Side-chain changes in a minibinder against a bacterial haloacid dehalogenase

The target was a bacterial haloacid dehalogenase: MAYRLVLWDFDGTLADTGADVWRSLAWAARSCGGALPDSFMADDRNLGLSVAEIHRRIEPYPGDGSLDRYDRLVTTHYRGITDYPSTALYPGIEALLRDLHGLGVVNHIVTHKPRQALERILAIKGWTGLFEGWDCADQYDDGSPSLLKTLMVRSVMERRGADPADTVMVGDTFGDIVAARANGIDSIAVTYGDGDAELLRDSRPTHCVDGVDELADTIRKGL

The starting binder was an 88-residue helical protein: MRELLEEEQREINEFLRRLRRARTEEEYRRLIDEALEFARRHDINVEVLRERYERKKRGGEEITKDDARRLIRLLDNMVTHIKRELNF

In silico complex, binder last:
Amino acid sequence: MAYRLVLWDFDGTLADTGADVWRSLAWAARSCGGALPDSFMADDRNLGLSVAEIHRRIEPYPGDGSLDRYDRLVTTHYRGITDYPSTALYPGIEALLRDLHGLGVVNHIVTHKPRQALERILAIKGWTGLFEGWDCADQYDDGSPSLLKTLMVRSVMERRGADPADTVMVGDTFGDIVAARANGIDSIAVTYGDGDAELLRDSRPTHCVDGVDELADTIRKGL
Amino acid sequence: MRELLEEEQREINEFLRRLRRARTEEEYRRLIDEALEFARRHDINVEVLRERYERKKRGGEEITKDDARRLIRLLDNMVTHIKRELNF
């Protein structure tokens, strides 16, 4: 067993993106004439709420009729206006990606994240060269949201002619691990990201690691 | 796709409300059975938890509130996460 392809989730696995998600949510709230309370934004678990639920927390509340406008402002800001000042790779990730590349390992992003946002982050941060490719959910015309990651992993493996025995998926959520299993590949669950650690362990990943140093050791042992 | 996720969230919110009020093994079993059927309808892969639950039932083990909570939290987490990421 020698990994030649590593499939990477982005948010919560490679990069800490939550602060810039809050920045766009807050900007859009101000654009609607209100603000999100500081105490609400201080709790990152509130990023798990829908945009509609977050919209209801704007003070003063701008009214139900403004939801579509709020939603569009949020996506416009996140995908096209922000320069992502708070988005960063977790410490150690850049070195790991460069080391794997130097050993001939392919790094390919597989994410639900909109392609516009991902490509803009990669360009602004100068991270484009760290990856041999990326696939985003909005590139796929599938009516079942819960199957998207599974289909994306399959598509990347087929296009790259990847052997399942040489492929590993790294992610921070249950969905990443399930997608890996459905494609017959190993998985490494990371607990340092956005996902729920209990649920992540319940998915029965091939490996579960608590930090980037352990992640790097785990991948290297598979080389 | 967004409308499907909102419908899913509404059903999951009802599961969460029922979970909070549930007090008996029969209620936990009913919740789990219905949540597993929901997962099948929406192509949510929960086979690890399904297999664990079925094994507990076959072995005569008590089905607890925690069993129901873990499944319903998984469904909530997966749907909420996808909804967030499709926007961001």
């Amino acid at each position: 067993m020698a990994y030649r392809l590593v499939l990477w989730d982005f948010d919560g696995t490679l990069a800490d993106t939550g602060a810039d998600v809050w920045r766009s949510l807050a900007w859009a709230a101000r654009s609607c004439g209100g603000a999100l309370p500081d105490s609400f934004m201080a709790d990152d678990r509130n990023l798990g709420l829908s945009v509609a639920e977050i919209h209801r927390r704007i003070e003063p509340y701008p009214g139900d009729g403004s939801l579509d406008r709020y939603d569009r402002l949020v996506t416009t800001h996140y995908r096209g206006i922000t320069d992502y000042p708070s988005t960063a790779l977790y410490p150690g990730i850049e070195a790991l990606l460069r080391d794997l590349h130097g050993l001939g390992v392919v790094n390919h992003i597989v994410t639900h994240k909109p392609r516009q946002a991902l490509e803009r982050i990669l360009a602004i941060k100068g991270w484009t060269g760290l990856f041999e490719g990326w696939d985003c959910a909005d590139q796929y015309d599938d009516g079942s949201p819960s199957l998207l990651k599974t289909l994306m992993v399959r598509s990347v493996m087929e296009r790259r002619g990847a052997d399942p025995a040489d492929t590993v998926m790294v992610g921070d959520t249950f969905g990443d691990i399930v997608a890996a299993r459905a494609n017959g590949i190993d998985s490494i669950a990371v607990t340092y990201g956005d996902g729920d650690a209990e649920l992540l362990r319940d998915s029965r990943p091939t490996h579960c690691v608590d930090g980037v140093d352990e992640l790097a050791d785990t991948i290297r042992k598979g080389l | 796709m967004r409308e499907l996720l909102e419908e899913e969230q509404r059903e999951i919110n009802e599961f969460l409300r029922r979970l909070r009020r549930a007090r008996t093994e029969e209620e936990y079993r009913r919740l789990i059975d219905e949540a597993l059927e929901f997962a099948r309808r929406h192509d949510i892969n929960v086979e690890v938890l399904r297999e664990r639950y079925e094994r507990k039932k076959r072995g005569g083990e008590e089905i607890t509130k925690d069993d129901a909570r873990r499944l319903i939290r998984l469904l909530d987490n997966m749907v909420t996460h996808i909804k967030r990421e499709l926007n961001f």

The binder's fourth helix lay along target F174, T173, H112 and G48, and its last residue, F88, rested among target V21, L25, V74 and Y78. Binder arginines paired with target D194, D196, E198 and D202, while the N-terminus touched target P145. All structures and binding outcomes here were computed, not measured. Each design was made from, and compared with, the best so far, called the parent sequence.

The first design was T80S+H81V, and its predicted binding outlook was neutral. Binder S80 still lay against target G48, and V81 against target T173. Neither contact seemed to require the original side chain, but the parent sequence was retained.

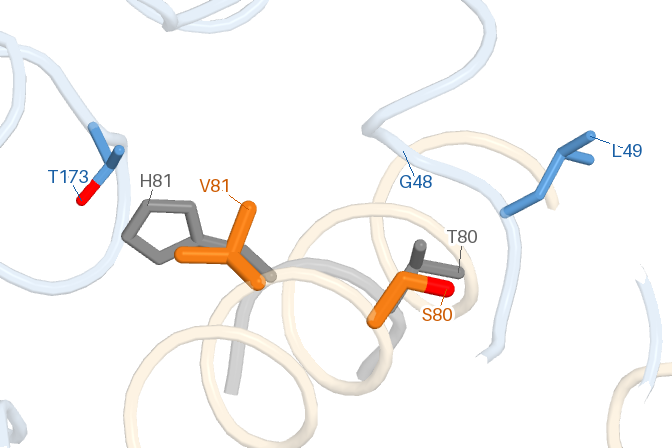
T80S+H81V near target G48, L49 and T173, with old side chains in gray, new ones in orange and target residues in blue. Only one of the repeated predictions is pictured each time, with dashes for its possible hydrogen bonds; the text follows the consensus of the predictions, so the two can differ.

R55V+L74F was predicted to be affinity-reducing. In the binder's third helix, V55 removed a positive charge near target R204 and made no lasting contact. In the fourth, F74 met target F174 as leucine had. Relieving repulsion should help, so the bulkier ring was a plausible cause, although the pair did not isolate it.

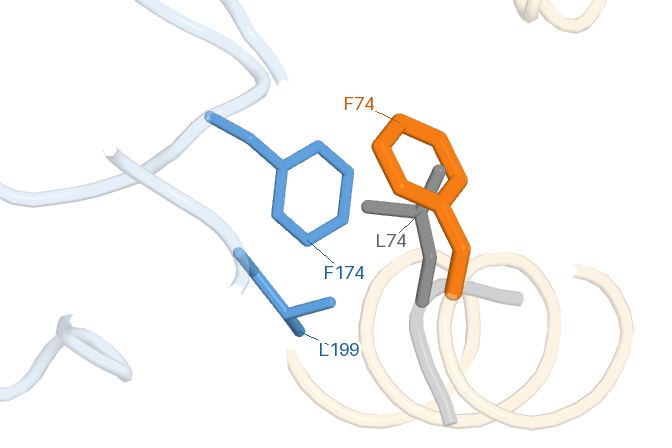
L74F beside target F174 and L199.

Under M1F+L5F, computed affinity held steady. Binder F1 gave up methionine's contacts with target P145 and L148, while F5 stayed on P145. Contacts gained elsewhere, including a backbone hydrogen bond from binder H42 to target S146, may have compensated. Neither change was kept.

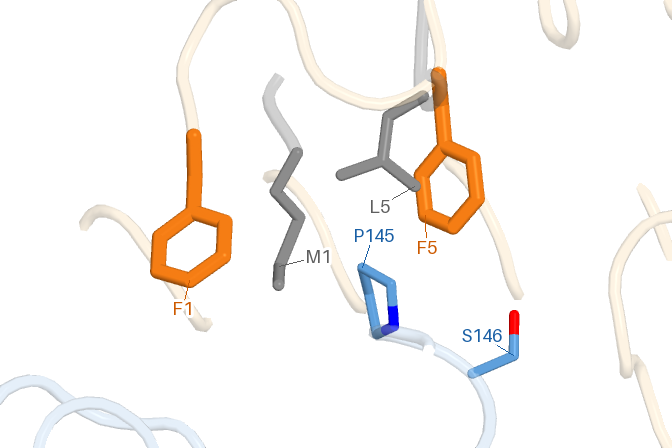
M1F+L5F near target P145 and S146, with the old binder laid onto the new pose.

When I12V was introduced, predicted binding stayed about the same. This first-helix position had no persistent target contact with either side chain, so the lost methyl group probably mattered little. The parent sequence stood.

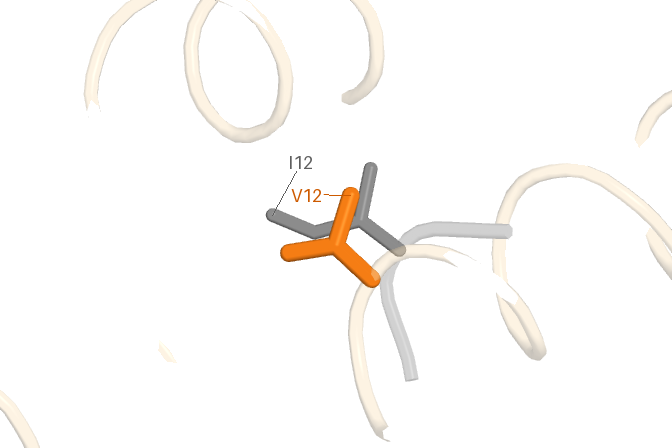
I12V, with no target residue close enough to be drawn.

L5V+L74F was a large setback for modelled binding. Binder V5 still touched target P145 and F74 still touched target F174, so the contacts alone did not explain the drop. Two poorer designs now shared F74, suggesting crowding, though valine's shorter reach and lower helix propensity may have added to the cost.

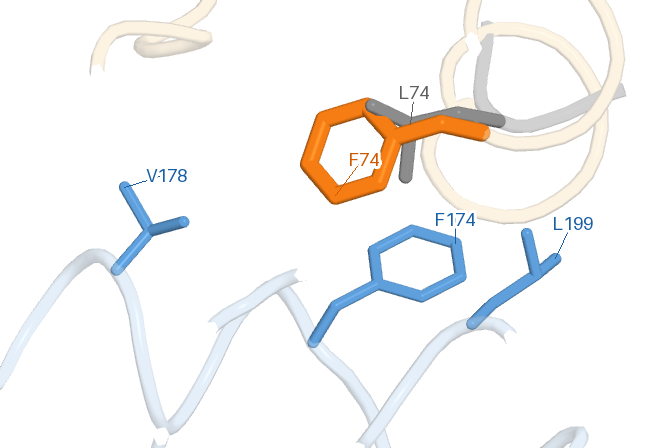
L74F among target F174, V178 and L199.

For I82F+R84M, the predicted outlook was negative. Binder F82 kept isoleucine's contacts with target H112 and P145 and also reached L148. M84 lost the salt bridge to target D194 and only grazed target L47. Binder T80 and H81 also left their earlier partners, hinting that the fourth helix sat differently.

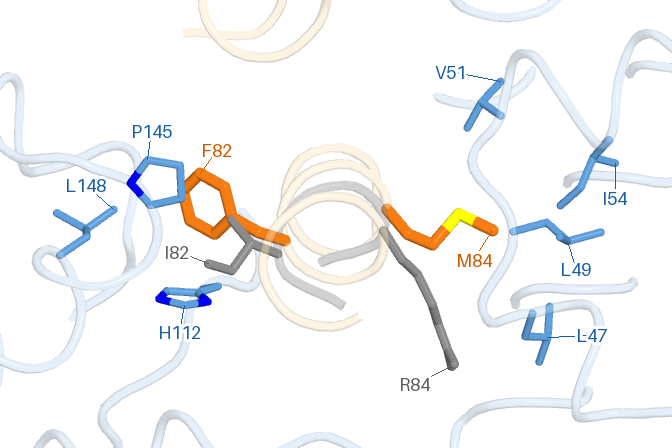
I82F+R84M with target L47, L49, V51, I54, H112, P145 and L148.

M78N was predicted to be affinity-enhancing. Methionine in the fourth helix had simply rested on target F174, whereas asparagine kept that contact and formed a hydrogen bond to target S146. An amide suits a neighboring hydroxyl, which probably explained the gain. Binder K83 and L86 also picked up contacts with target S50 and H112, respectively. This design became the parent sequence.

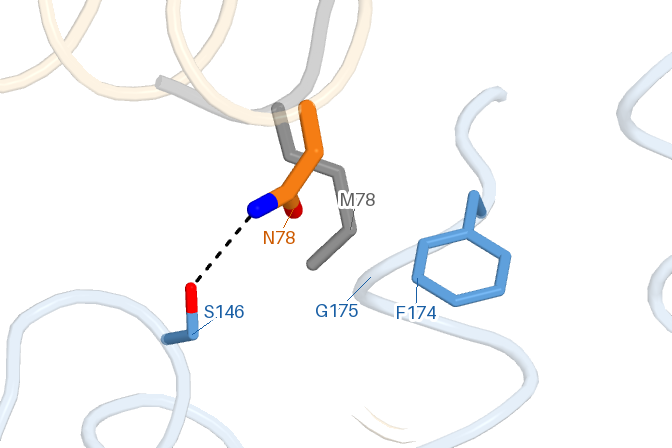
M78N beside target S146, F174 and G175.

Under H81P, modelled affinity fell sharply. Proline still touched target T173, but binder E85 lost its hydrogen bond to target H112, and binder L86 no longer leaned on that histidine. Proline lacks the backbone NH that a helix needs, so it probably distorted this stretch of the interface.

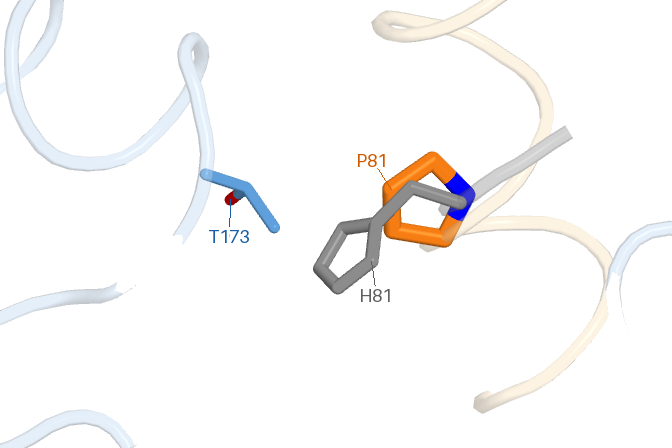
H81P beside target T173.

When L74A+K83R was introduced, predicted binding improved. Binder R83 kept lysine's contact with target S50 and added a hydrogen bond to the backbone of target G48, a natural role for a guanidinium group. A74 still touched target F174, and binder V48 and L49 now joined it, as though the smaller side chain had made room. Binder N78 left F174, and E85 lost its hydrogen bond to target H112. The credit could not be divided, and both changes entered the parent sequence.

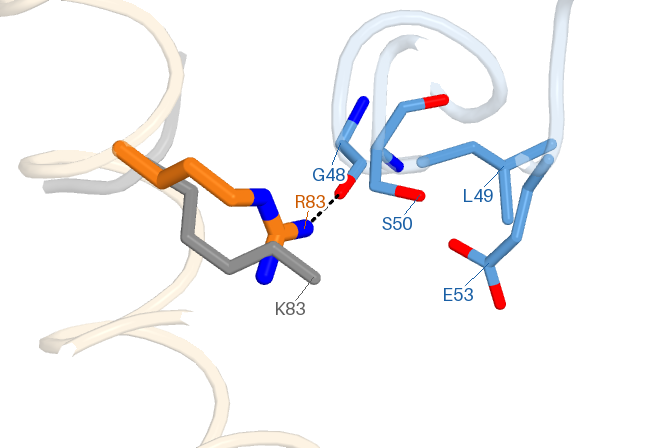
K83R with target G48, L49, S50 and E53.

L49R, in the binder's third helix, was a setback for predicted binding. Arginine gained a salt bridge to target D202 and a hydrogen bond to the backbone of target L199, but gave up leucine's contact with target F174. Binder V48 left that ring too, although N78 returned to it. The new polar contacts apparently did not repay the lost hydrophobic cover.

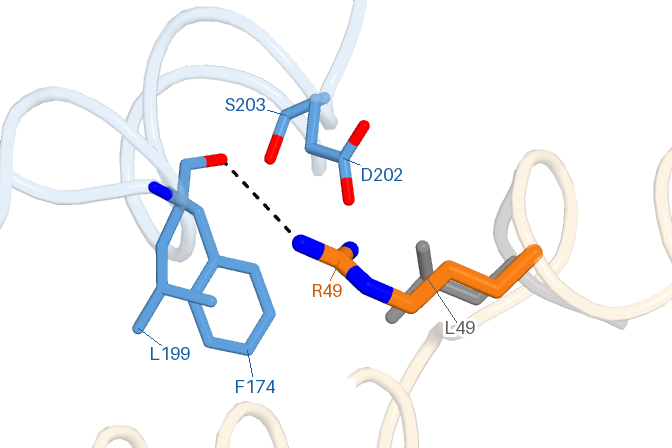
L49R with target F174, L199, D202 and S203.

The computed outlook for I82V+F88L was negative. Binder V82 held target H112 but no longer reached P145 or S146. L88 kept target V21 and Y78 but lost L25 and V74, and its backbone hydrogen bond moved from target K113 to R79. Both smaller side chains seemed to underfill their sites, and either could have caused the decline.

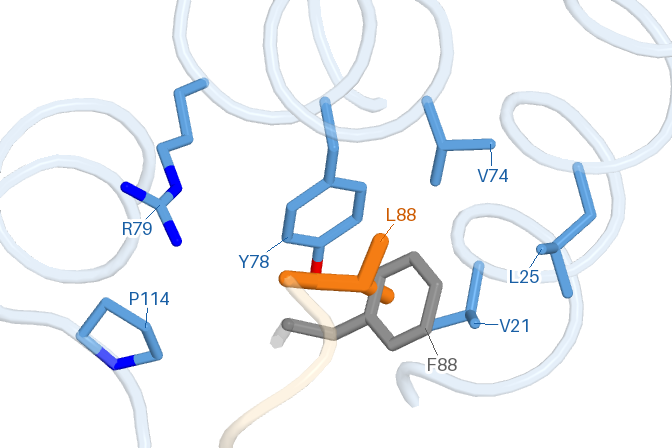
F88L with target V21, L25, V74, Y78, R79 and P114.

V46F+R84I was predicted to reduce affinity. In a binder loop, F46 settled onto target F174, which valine had only brushed, but binder V48 and A74 lost their hold on it. I84 gave up the salt bridge to target D194 and made only glancing contact with target L47 and G48. Displacement around F174 and looser packing at L47 were both possible causes.

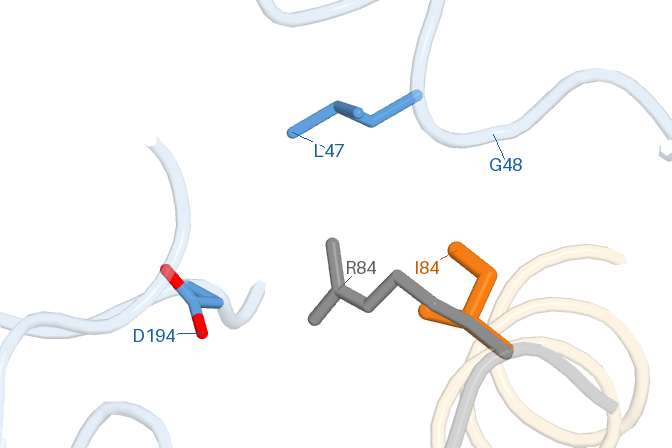
R84I near target L47, G48 and D194.

Under L49N+E85D, predicted affinity went down. Binder N49 made no lasting contact, and binder V48 again came off target F174. D85, like glutamate, touched target H112 and left a negative charge near target D9 and D11. The resemblance to L49R pointed toward the loss of leucine, without clearing E85D.

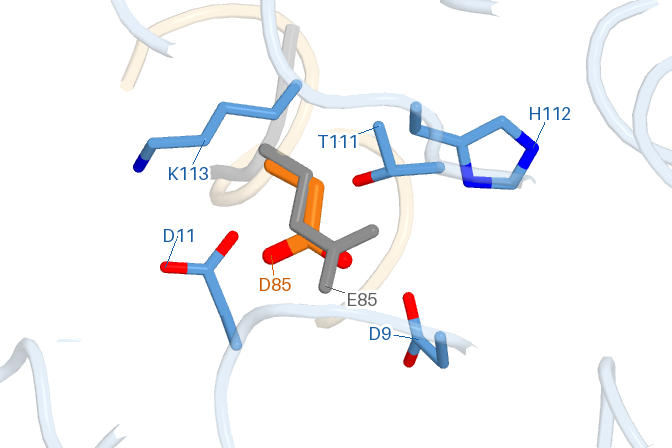
E85D with target D9, D11, T111, H112 and K113.

When R84Q was introduced, modelled binding held steady. Glutamine lost the salt bridge to target D194 but stayed against target L47, and binder E85 regained its hydrogen bond to target H112. The bridge therefore looked dispensable, while the poorer designs carrying M84 or I84 had both loosened the L47 contact. The parent sequence kept arginine.

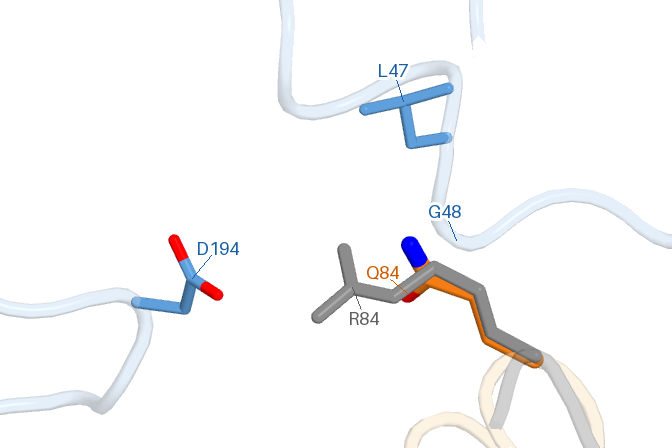
R84Q near target L47, G48 and D194.

R55G+E85K was neutral for predicted binding. Binder G55 removed the repulsion with target R204, and K85 turned repulsion from target D9 and D11 into a salt bridge with D11. However, lysine sat near the like-charged target K113, binder T80 and H81 lost their contacts, and glycine tends to weaken helices. Gains and costs may have cancelled, and neither change was kept.

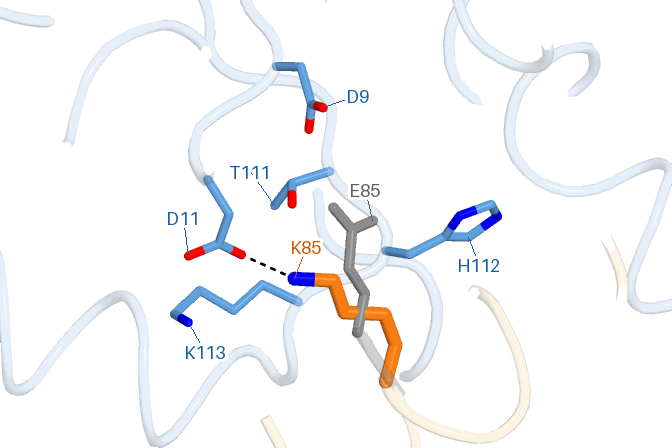
E85K with target D9, D11, T111, H112 and K113.

The best design carried L74A+M78N+K83R. It was predicted to bind far better than the starting binder, with a confidently modelled interface: MRELLEEEQREINEFLRRLRRARTEEEYRRLIDEALEFARRHDINVEVLRERYERKKRGGEEITKDDARRLIRALDNNVTHIRRELNF

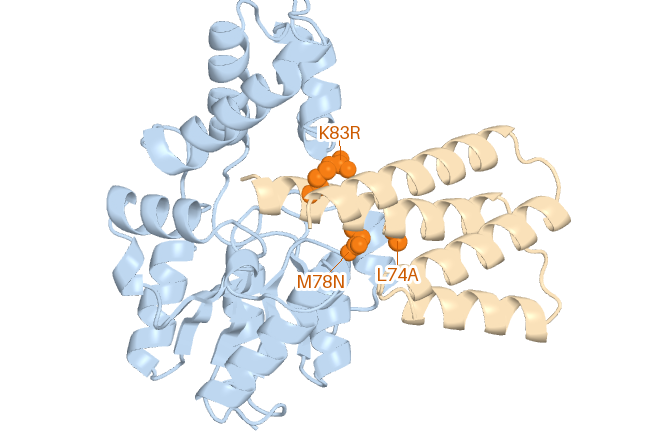
The final complex, with the target in pale blue, the binder in pale orange and side chains that differ from the start as orange spheres.

Overall, the predictions favored covering target F174 with modest hydrophobic side chains from the binder: V48, L49 and a small residue at 74. They favored asparagine at binder 78 for target S146, the only gain isolated to a single change. Arginine at binder 83, reaching the backbone of target G48, was favored together with A74. Paired changes also supported keeping binder I82 against target H112 and P145, and binder F88 in its hydrophobic pocket. Binder 84 did best with a long polar side chain lying on target L47.

The predictions argued against proline at binder 81, polar replacements for binder L49 and, less directly, extra aromatic bulk at binder 46 or 74. Binder arginines remained paired with the target's acidic patch, but designs that added salt bridges brought no predicted gain when packing was lost along the way.